Substitutions in a nanobody against a TrmB N-terminal domain protein

A tyrosine on a helix near the target's C-terminus was the most distinctive residue of this site, the only aromatic ring among its aliphatic, polar and charged side chains. The target was a transcription regulator TrmB N-terminal domain-containing protein from Thermoprotei, possibly just one domain of it.

Target sequence: MILDRVFVKTLYMEVLETFLENPNTVMSISEISRKLNKNVGSVFRIIPELKRRNIVEELQVSPKRYAYRLNLDDPIVVRLYEFYISLRKTVEVPKPR

Starting nanobody: QVQLQESGGGTVQPGGSLKLSCSAAPEVASSLKSMGWFRQAPGQEREFVAGIYLSVDVTYYADSVKGRFTISRDNAMNAVYLQMNSVKAEDTAVYYCAAARELVPLSKREYYDYWGQGTQVTVSS

A model of the two together, with the target as the first chain:
């Protein structure tokens, strides 16, 4: 959505932006798939890459279920989040009439 | 020179409530982007409790306090609050307010620029 002003729009970028829009929200793969209206299998293949890059943290929410949240304990991810909110403010500033 | 001032500490019964306040001095208040609460029990390391990004009101909590504590702020008063509900004996500690001039990893004490003197919270029957 907003990140495609700077980067090529891919499912990876759409999933990344979903976490940046919901920085304190714990989401399952199914919840992310529903938010994006995308196939669960496609999102399932994206999540491991976000974990590998330390962008999201994996949380065990029950014995057999995992969910994910933006990893704001990582200082690089904090810089990414700061960039995102600055970009969002730039797009969302009302223009004088 | 005091940059952050905590208040509201005291004794509270288990299951009770207490509200802590942290005020930033006017000369630093406009530059702050992150604020948080940490606590330290005797013989323990200072541990993260809750934090907030001031411009976007994004909050973050330690697992041990989720659902019981709420961090909030008051723009007009340059103040941040910690509402402590359903308190437990393990919540007994000195509570410190901390602040940073950048967005920082809220749980990481080494990123904060300013610290208050601390206020004692004691949970006892």
């Amino acid at each position: 959505m907003i990140l495609d002003r700077v980067f090529v729009k891919t499912l990876y970028m759409e999933v990344l932006e979903t976490f940046l829009e919901n920085p304190n929200t714990v989401m399952s793969i199914s919840e992310i798939s529903r938010k994006l209206n995308k196939n669960v299998g496609s999102v399932f293949r994206i999540i491991p890459e976000l974990k590998r890059r330390n962008i999201v943290e994996e949380l065990q929410v029950s014995p057999k279920r995992y969910a994910y949240r933006l990893n704001l304990d990582d200082p690089i991810v904090v810089r990414l989040y700061e960039f995102y909110i600055s970009l969002r403010k730039t797009v969302e500033v009302p223009k004088p009439r | 020179q005091v940059q952050l001032q905590e208040s509201g500490g005291g004794t509270v019964q288990p299951g009770g409530s207490l509200k802590l306040s942290c005020s930033a001095a006017p000369e630093v208040a406009s530059s702050l982007k992150s604020m948080g609460w940490f606590r330290q029990a005797p013989g323990q390391e200072r541990e993260f409790v809750a934090g907030i990004y001031l411009s976007v009101d994004v909050t973050y909590y330690a697992d041990s306090v989720k659902g019981r504590f709420t961090i909030s702020r008051d723009n007009a008063m340059n103040a941040v609050y910690l509402q402590m509900n359903s308190v437990k004996a393990e919540d007994t500690a000195v509570y410190y307010c901390a602040a940073a001039r950048e967005l920082v990893p809220l749980s990481k004490r080494e990123y904060y620029d300013y610290w208050g003197q601390g206020t004692q919270v004691t949970v006892s029957s």

Numbering runs sequentially along each chain and follows no antibody scheme. All structures were computed, and each binding outcome is a prediction from a modelled interface, not a measurement. Each design was built on and compared with the best so far, called the working design.

The first design was Y60L+V104Y. Binder Y60 in CDR2 rested against target R69 and D73, while V104 in CDR3 only grazed target V78. The predicted result was a large loss of binding relative to the starting nanobody. No reliable pose emerged, and the blame could not be divided between the two substitutions.

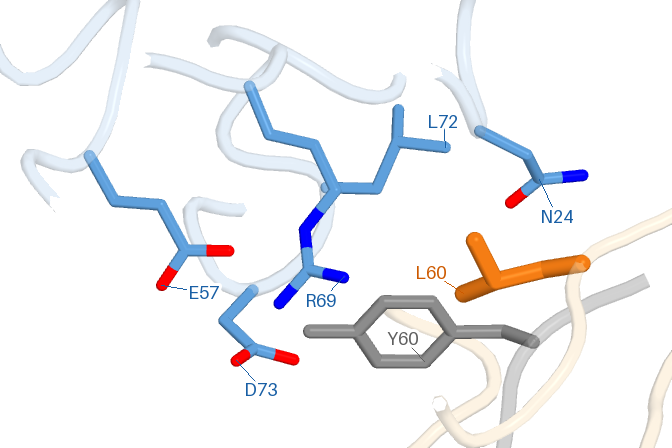
Y60L near target N24, R69, L72 and D73, with the old side chain gray, the new one orange and target residues blue. Each close-up shows one of several predicted models, with close polar atoms joined by dashes; the description keeps to bonds found in a majority of the models.

P105R replaced a CDR3 proline nestled against target D73, P75 and V78. With this applied, binding was expected to weaken, and the complex could not be modelled with confidence. Although arginine might seem suited to a nearby aspartate, the compact ring probably mattered more, both fitting the surface and restraining the loop.

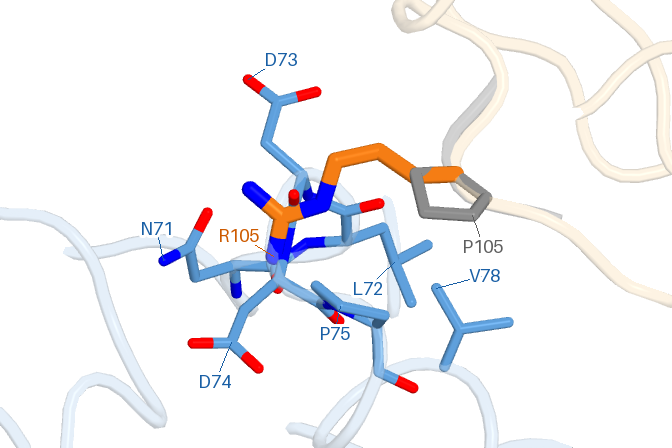
P105R laid onto the earlier design's pose, near target D73, P75 and V78.

L103A shortened a CDR3 residue that lay against target E82 and hydrogen bonded through its backbone to R79. Predicted binding went sharply down, with no dependable pose. Alanine retains the backbone groups, so the likely cost was the lost side-chain bulk against the helix.

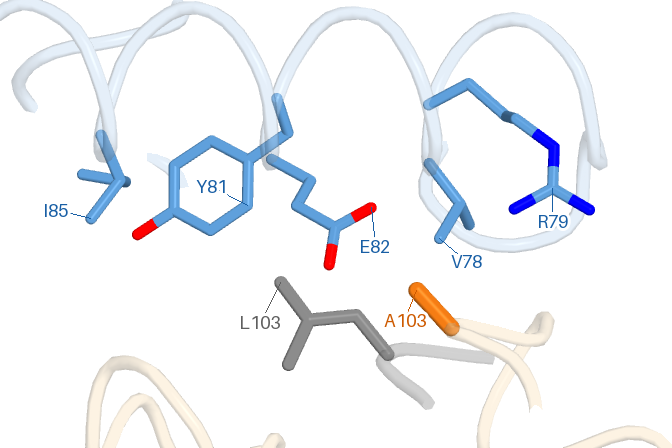
L103A beside target R79, Y81, E82 and I85.

V56L+P105M changed the CDR2 valine touching target I85 along with the proline over D73, P75 and V78. Versus the working design, it was predicted to bind far worse, and its placement was uncertain. That fitted a need for proline at 105, though V56L may also have contributed.

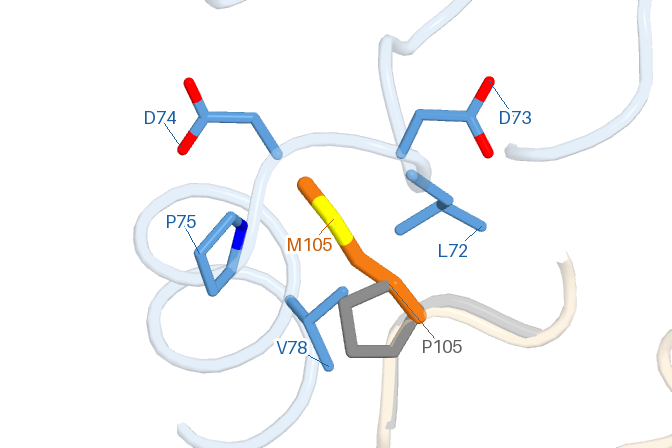
P105M laid onto the earlier design's pose, near target D73, P75 and V78.

Y60Q+L103W altered the tyrosine against target R69 and D73 and the leucine at R79 and E82. Computationally, this binder compared favorably and became the working design. Q60 only brushed target N24 and L72, whereas W103 spread across Y81, E82 and I85. Binder Y53 also shifted its contact from target Y81 to V78. The broad indole plausibly covered more of the helix, but this pair alone could not assign credit.

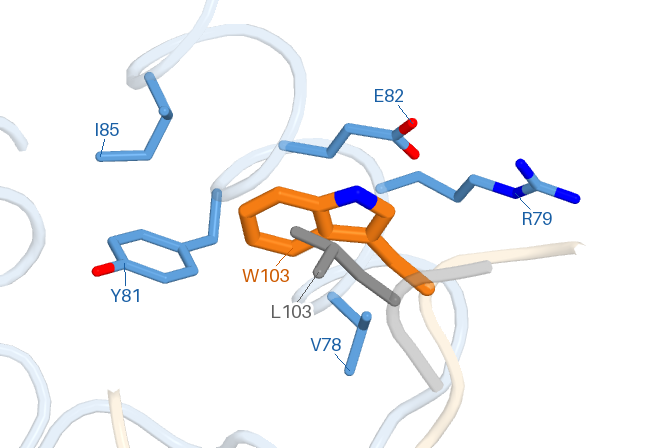
L103W beside target V78, Y81, E82 and I85.

W103V put a small branched residue in place of the tryptophan spanning target Y81, E82 and I85. The prediction was a large loss relative to the working design, without a trustworthy pose. Valine is hydrophobic but was presumably too short to cover that patch.

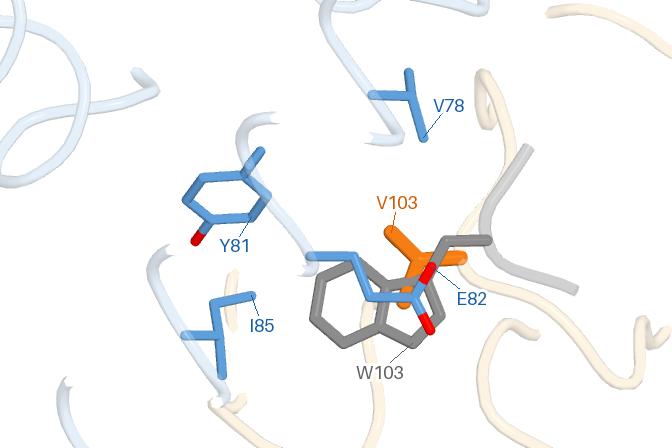
W103V near target Y81, E82 and I85.

S55R changed a CDR2 serine in marginal contact with target K89. Binding was expected to weaken greatly, and no convincing complex was found. A long, positive side chain beside a lysine could have brought both repulsion and crowding.

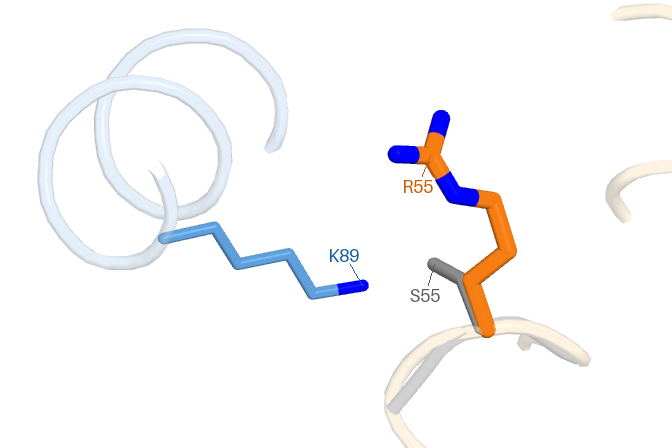
S55R laid onto the earlier design's pose, beside target K89.

W103H exchanged the indole on target Y81, E82 and I85 for an imidazole. Modelled binding dropped steeply, leaving the pose unresolved. An aromatic ring alone did not seem sufficient, histidine being smaller and more polar than tryptophan.

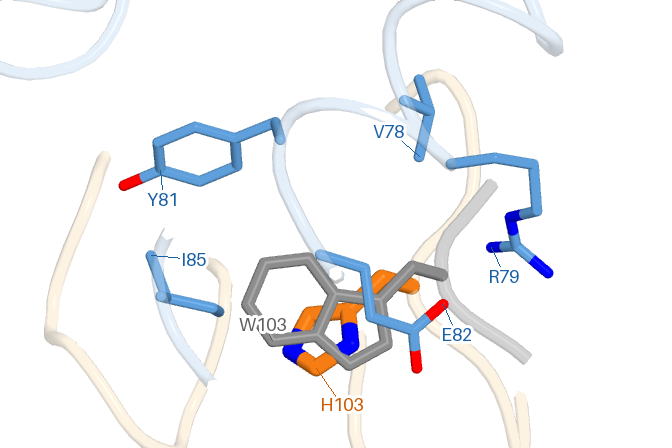
W103H near target Y81, E82 and I85.

E102K+Y111F involved two CDR3 residues, a glutamate salt-bridged to target R79 and a tyrosine leaning on P75. Against the working design, it was predicted to bind far worse and had no reliable placement. Turning an attractive charge pair into a repulsive one was a plausible cause, but the lost hydroxyl could also have mattered.

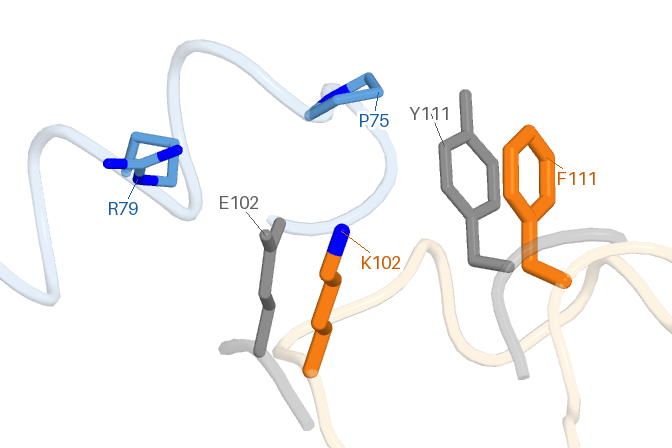
E102K and Y111F with target R79 and P75.

E102W, on its own, replaced the glutamate paired with target R79. In the computation it compared very unfavorably, again without a settled pose. Tryptophan can stack against arginine, but here that apparently could not stand in for a negative charge.

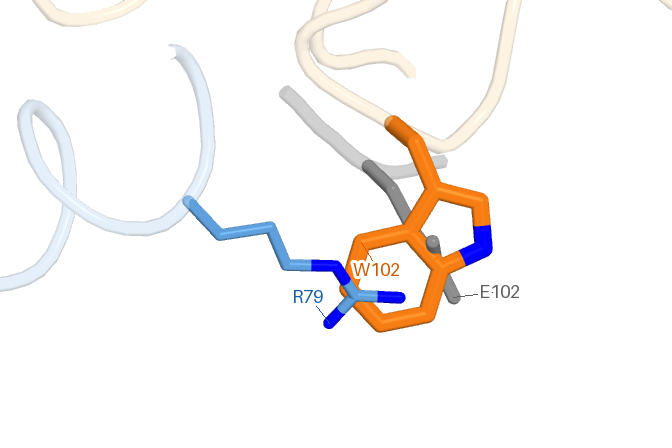
E102W beside target R79.

V56D put an acid in place of the CDR2 valine against target I85. The predicted result was a gain, and it became the working design. D56 hydrogen bonded to target Y81, and neighboring binder S55 gained a hydrogen bond to K89. This end of the helix seemed to reward polar partners for its tyrosine hydroxyl and lysine more than a small hydrophobic contact.

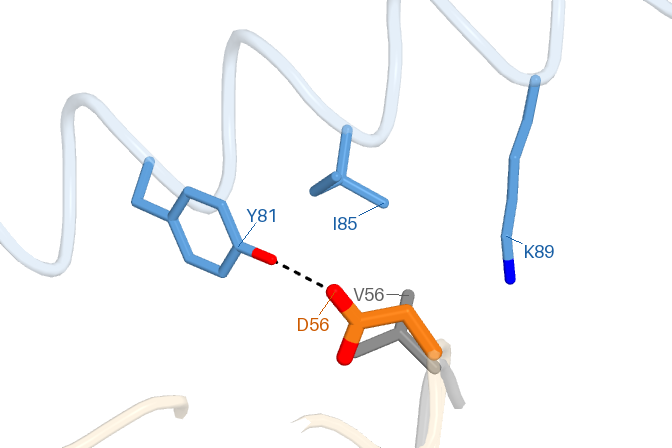
V56D among target Y81, I85 and K89.

Y111F removed only the hydroxyl from the binder ring resting on target P75. Binding was expected to weaken greatly, and the model gave no dependable pose. The ring contact did not explain this, though the hydroxyl may have supported the shape of CDR3. It also meant the earlier paired loss could not be pinned on E102K.

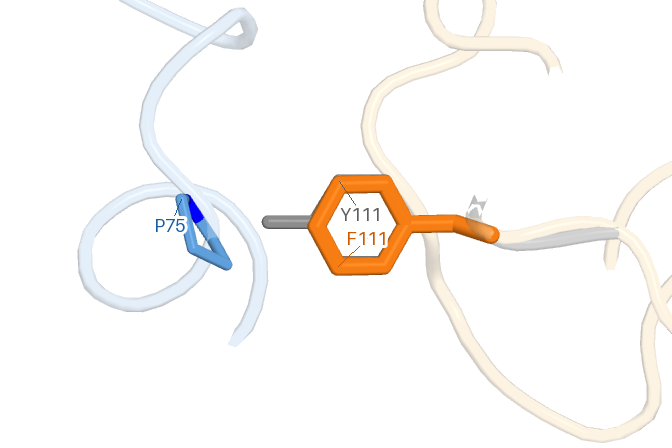
Y111F laid onto the earlier design's pose, beside target P75.

Y53F+S107K changed a CDR2 tyrosine, by then touching both target V78 and Y81, and a CDR3 serine hydrogen bonded to D73. Predicted binding went up, and both substitutions were carried forward. F53 kept the same two contacts, while K107 merely skimmed D73. A less polar ring or a positive charge near the aspartate might have helped, but the contacts showed no clear cause.

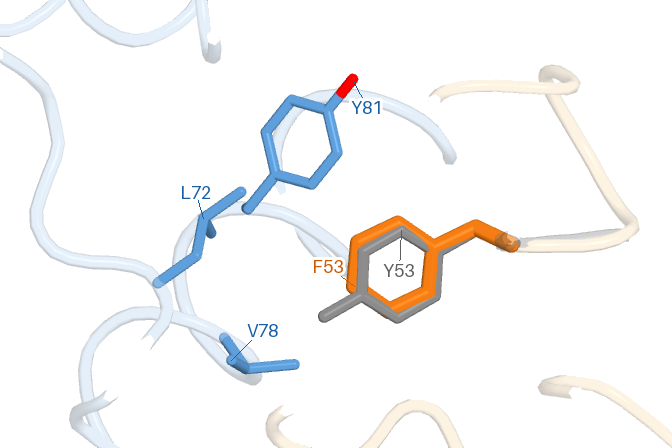
Y53F beside target L72, V78 and Y81.

S55E+K107Y replaced the serine making backbone and side-chain hydrogen bonds to target K89, and the lysine skimming D73. Versus the working design, it was predicted to bind far worse. Yet E55 kept the backbone bond and added a salt bridge to K89, and Y107 settled against D73. These attractive-looking contacts did not account for the loss, and neither substitution was tested alone.

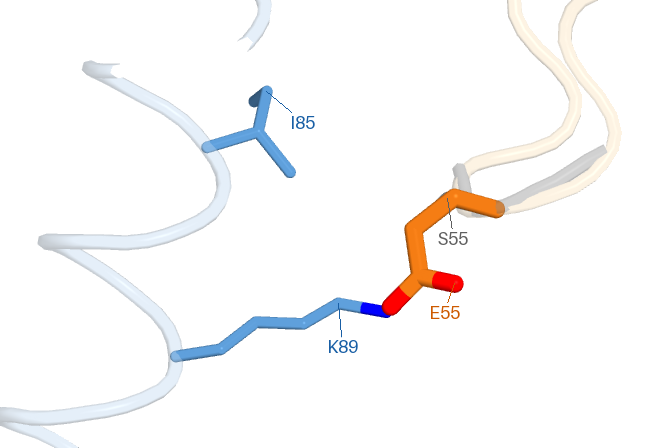
S55E near target I85 and K89.

W103L returned the tryptophan covering target Y81, E82 and I85 to the original leucine. Computationally, it bound less well than the working design. L103 regained the backbone bond to R79 and touched E82, and binder K33 formed a salt bridge with E82. However, F53 lost target V78, and S55 lost a hydrogen bond to K89. This isolated a benefit of tryptophan, which probably both covered the helix and helped seat CDR2.

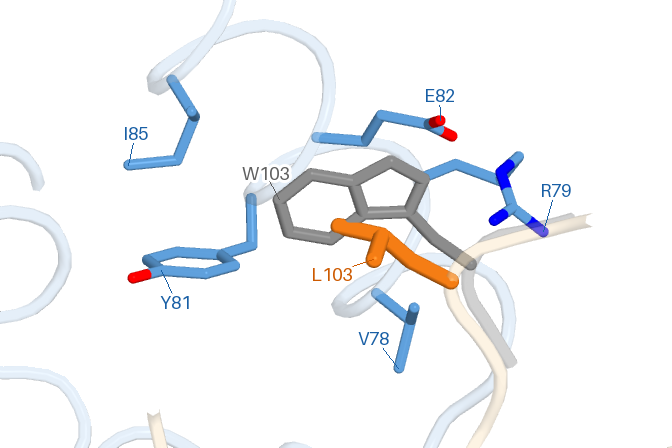
W103L beside target R79, Y81, E82 and I85.

Q60Y restored the original tyrosine where glutamine lightly touched target N24 and L72. The prediction was a large loss relative to the working design. Y60 pressed against both residues and hydrogen bonded to the backbone of target P23, so the extra contacts did not explain the result. Perhaps the ring kept the rest of the interface from seating well.

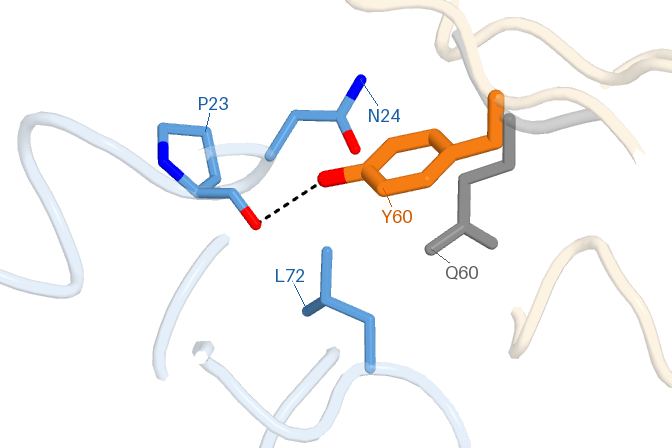
Q60Y near target P23, N24 and L72.

F53L+K107R changed the ring on target V78 and Y81 and the lysine near D73. Binding was expected to weaken greatly. L53 kept only Y81, and binder V58 moved from target P23 to Y81. R107 formed a salt bridge with D73 but also approached the positive R69. Reduced packing or charge repulsion could each have been responsible.

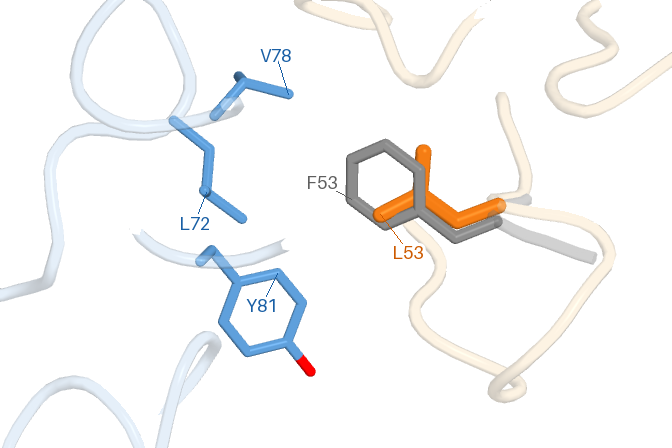
F53L beside target L72, V78 and Y81.

The best design overall carried Y53F+V56D+Y60Q+L103W+S107K. It was predicted to bind far better than the start, with a confidently modelled interface.

Final sequence: QVQLQESGGGTVQPGGSLKLSCSAAPEVASSLKSMGWFRQAPGQEREFVAGIFLSDDVTQYADSVKGRFTISRDNAMNAVYLQMNSVKAEDTAVYYCAAAREWVPLKKREYYDYWGQGTQVTVSS

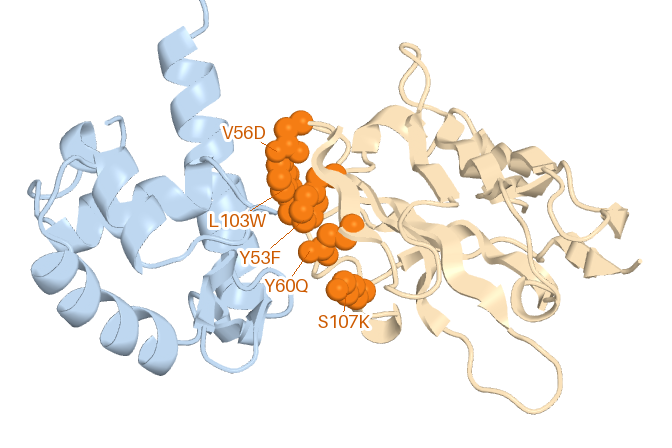
The whole final complex, with the target pale blue, the binder pale orange and side chains that differ from the start as orange spheres.

The predictions favored a binder that covered the target helix from P75 to K89. At its center they preferred a large aromatic, W103, across target Y81, E82 and I85, with F53 alongside on V78 and Y81. At one end, compact P105 and Y111, hydroxyl included, held the region around target P75. Short polar side chains suited the other end, D56 for target Y81 and S55 for K89, while acidic E102 paired with R79. Binder V58 and the T59 backbone met target P23 and N24, where nearby position 60 did better with glutamine than tyrosine. Lysine at 107 was supported only together with F53.

The predictions argued against shrinking 103, replacing P105, losing the acid at 102 or the hydroxyl at 111, and placing arginine beside target K89. They also gave little reason to chase contacts for their own sake, since several designs gained a salt bridge or hydrogen bond and still had weaker predicted binding.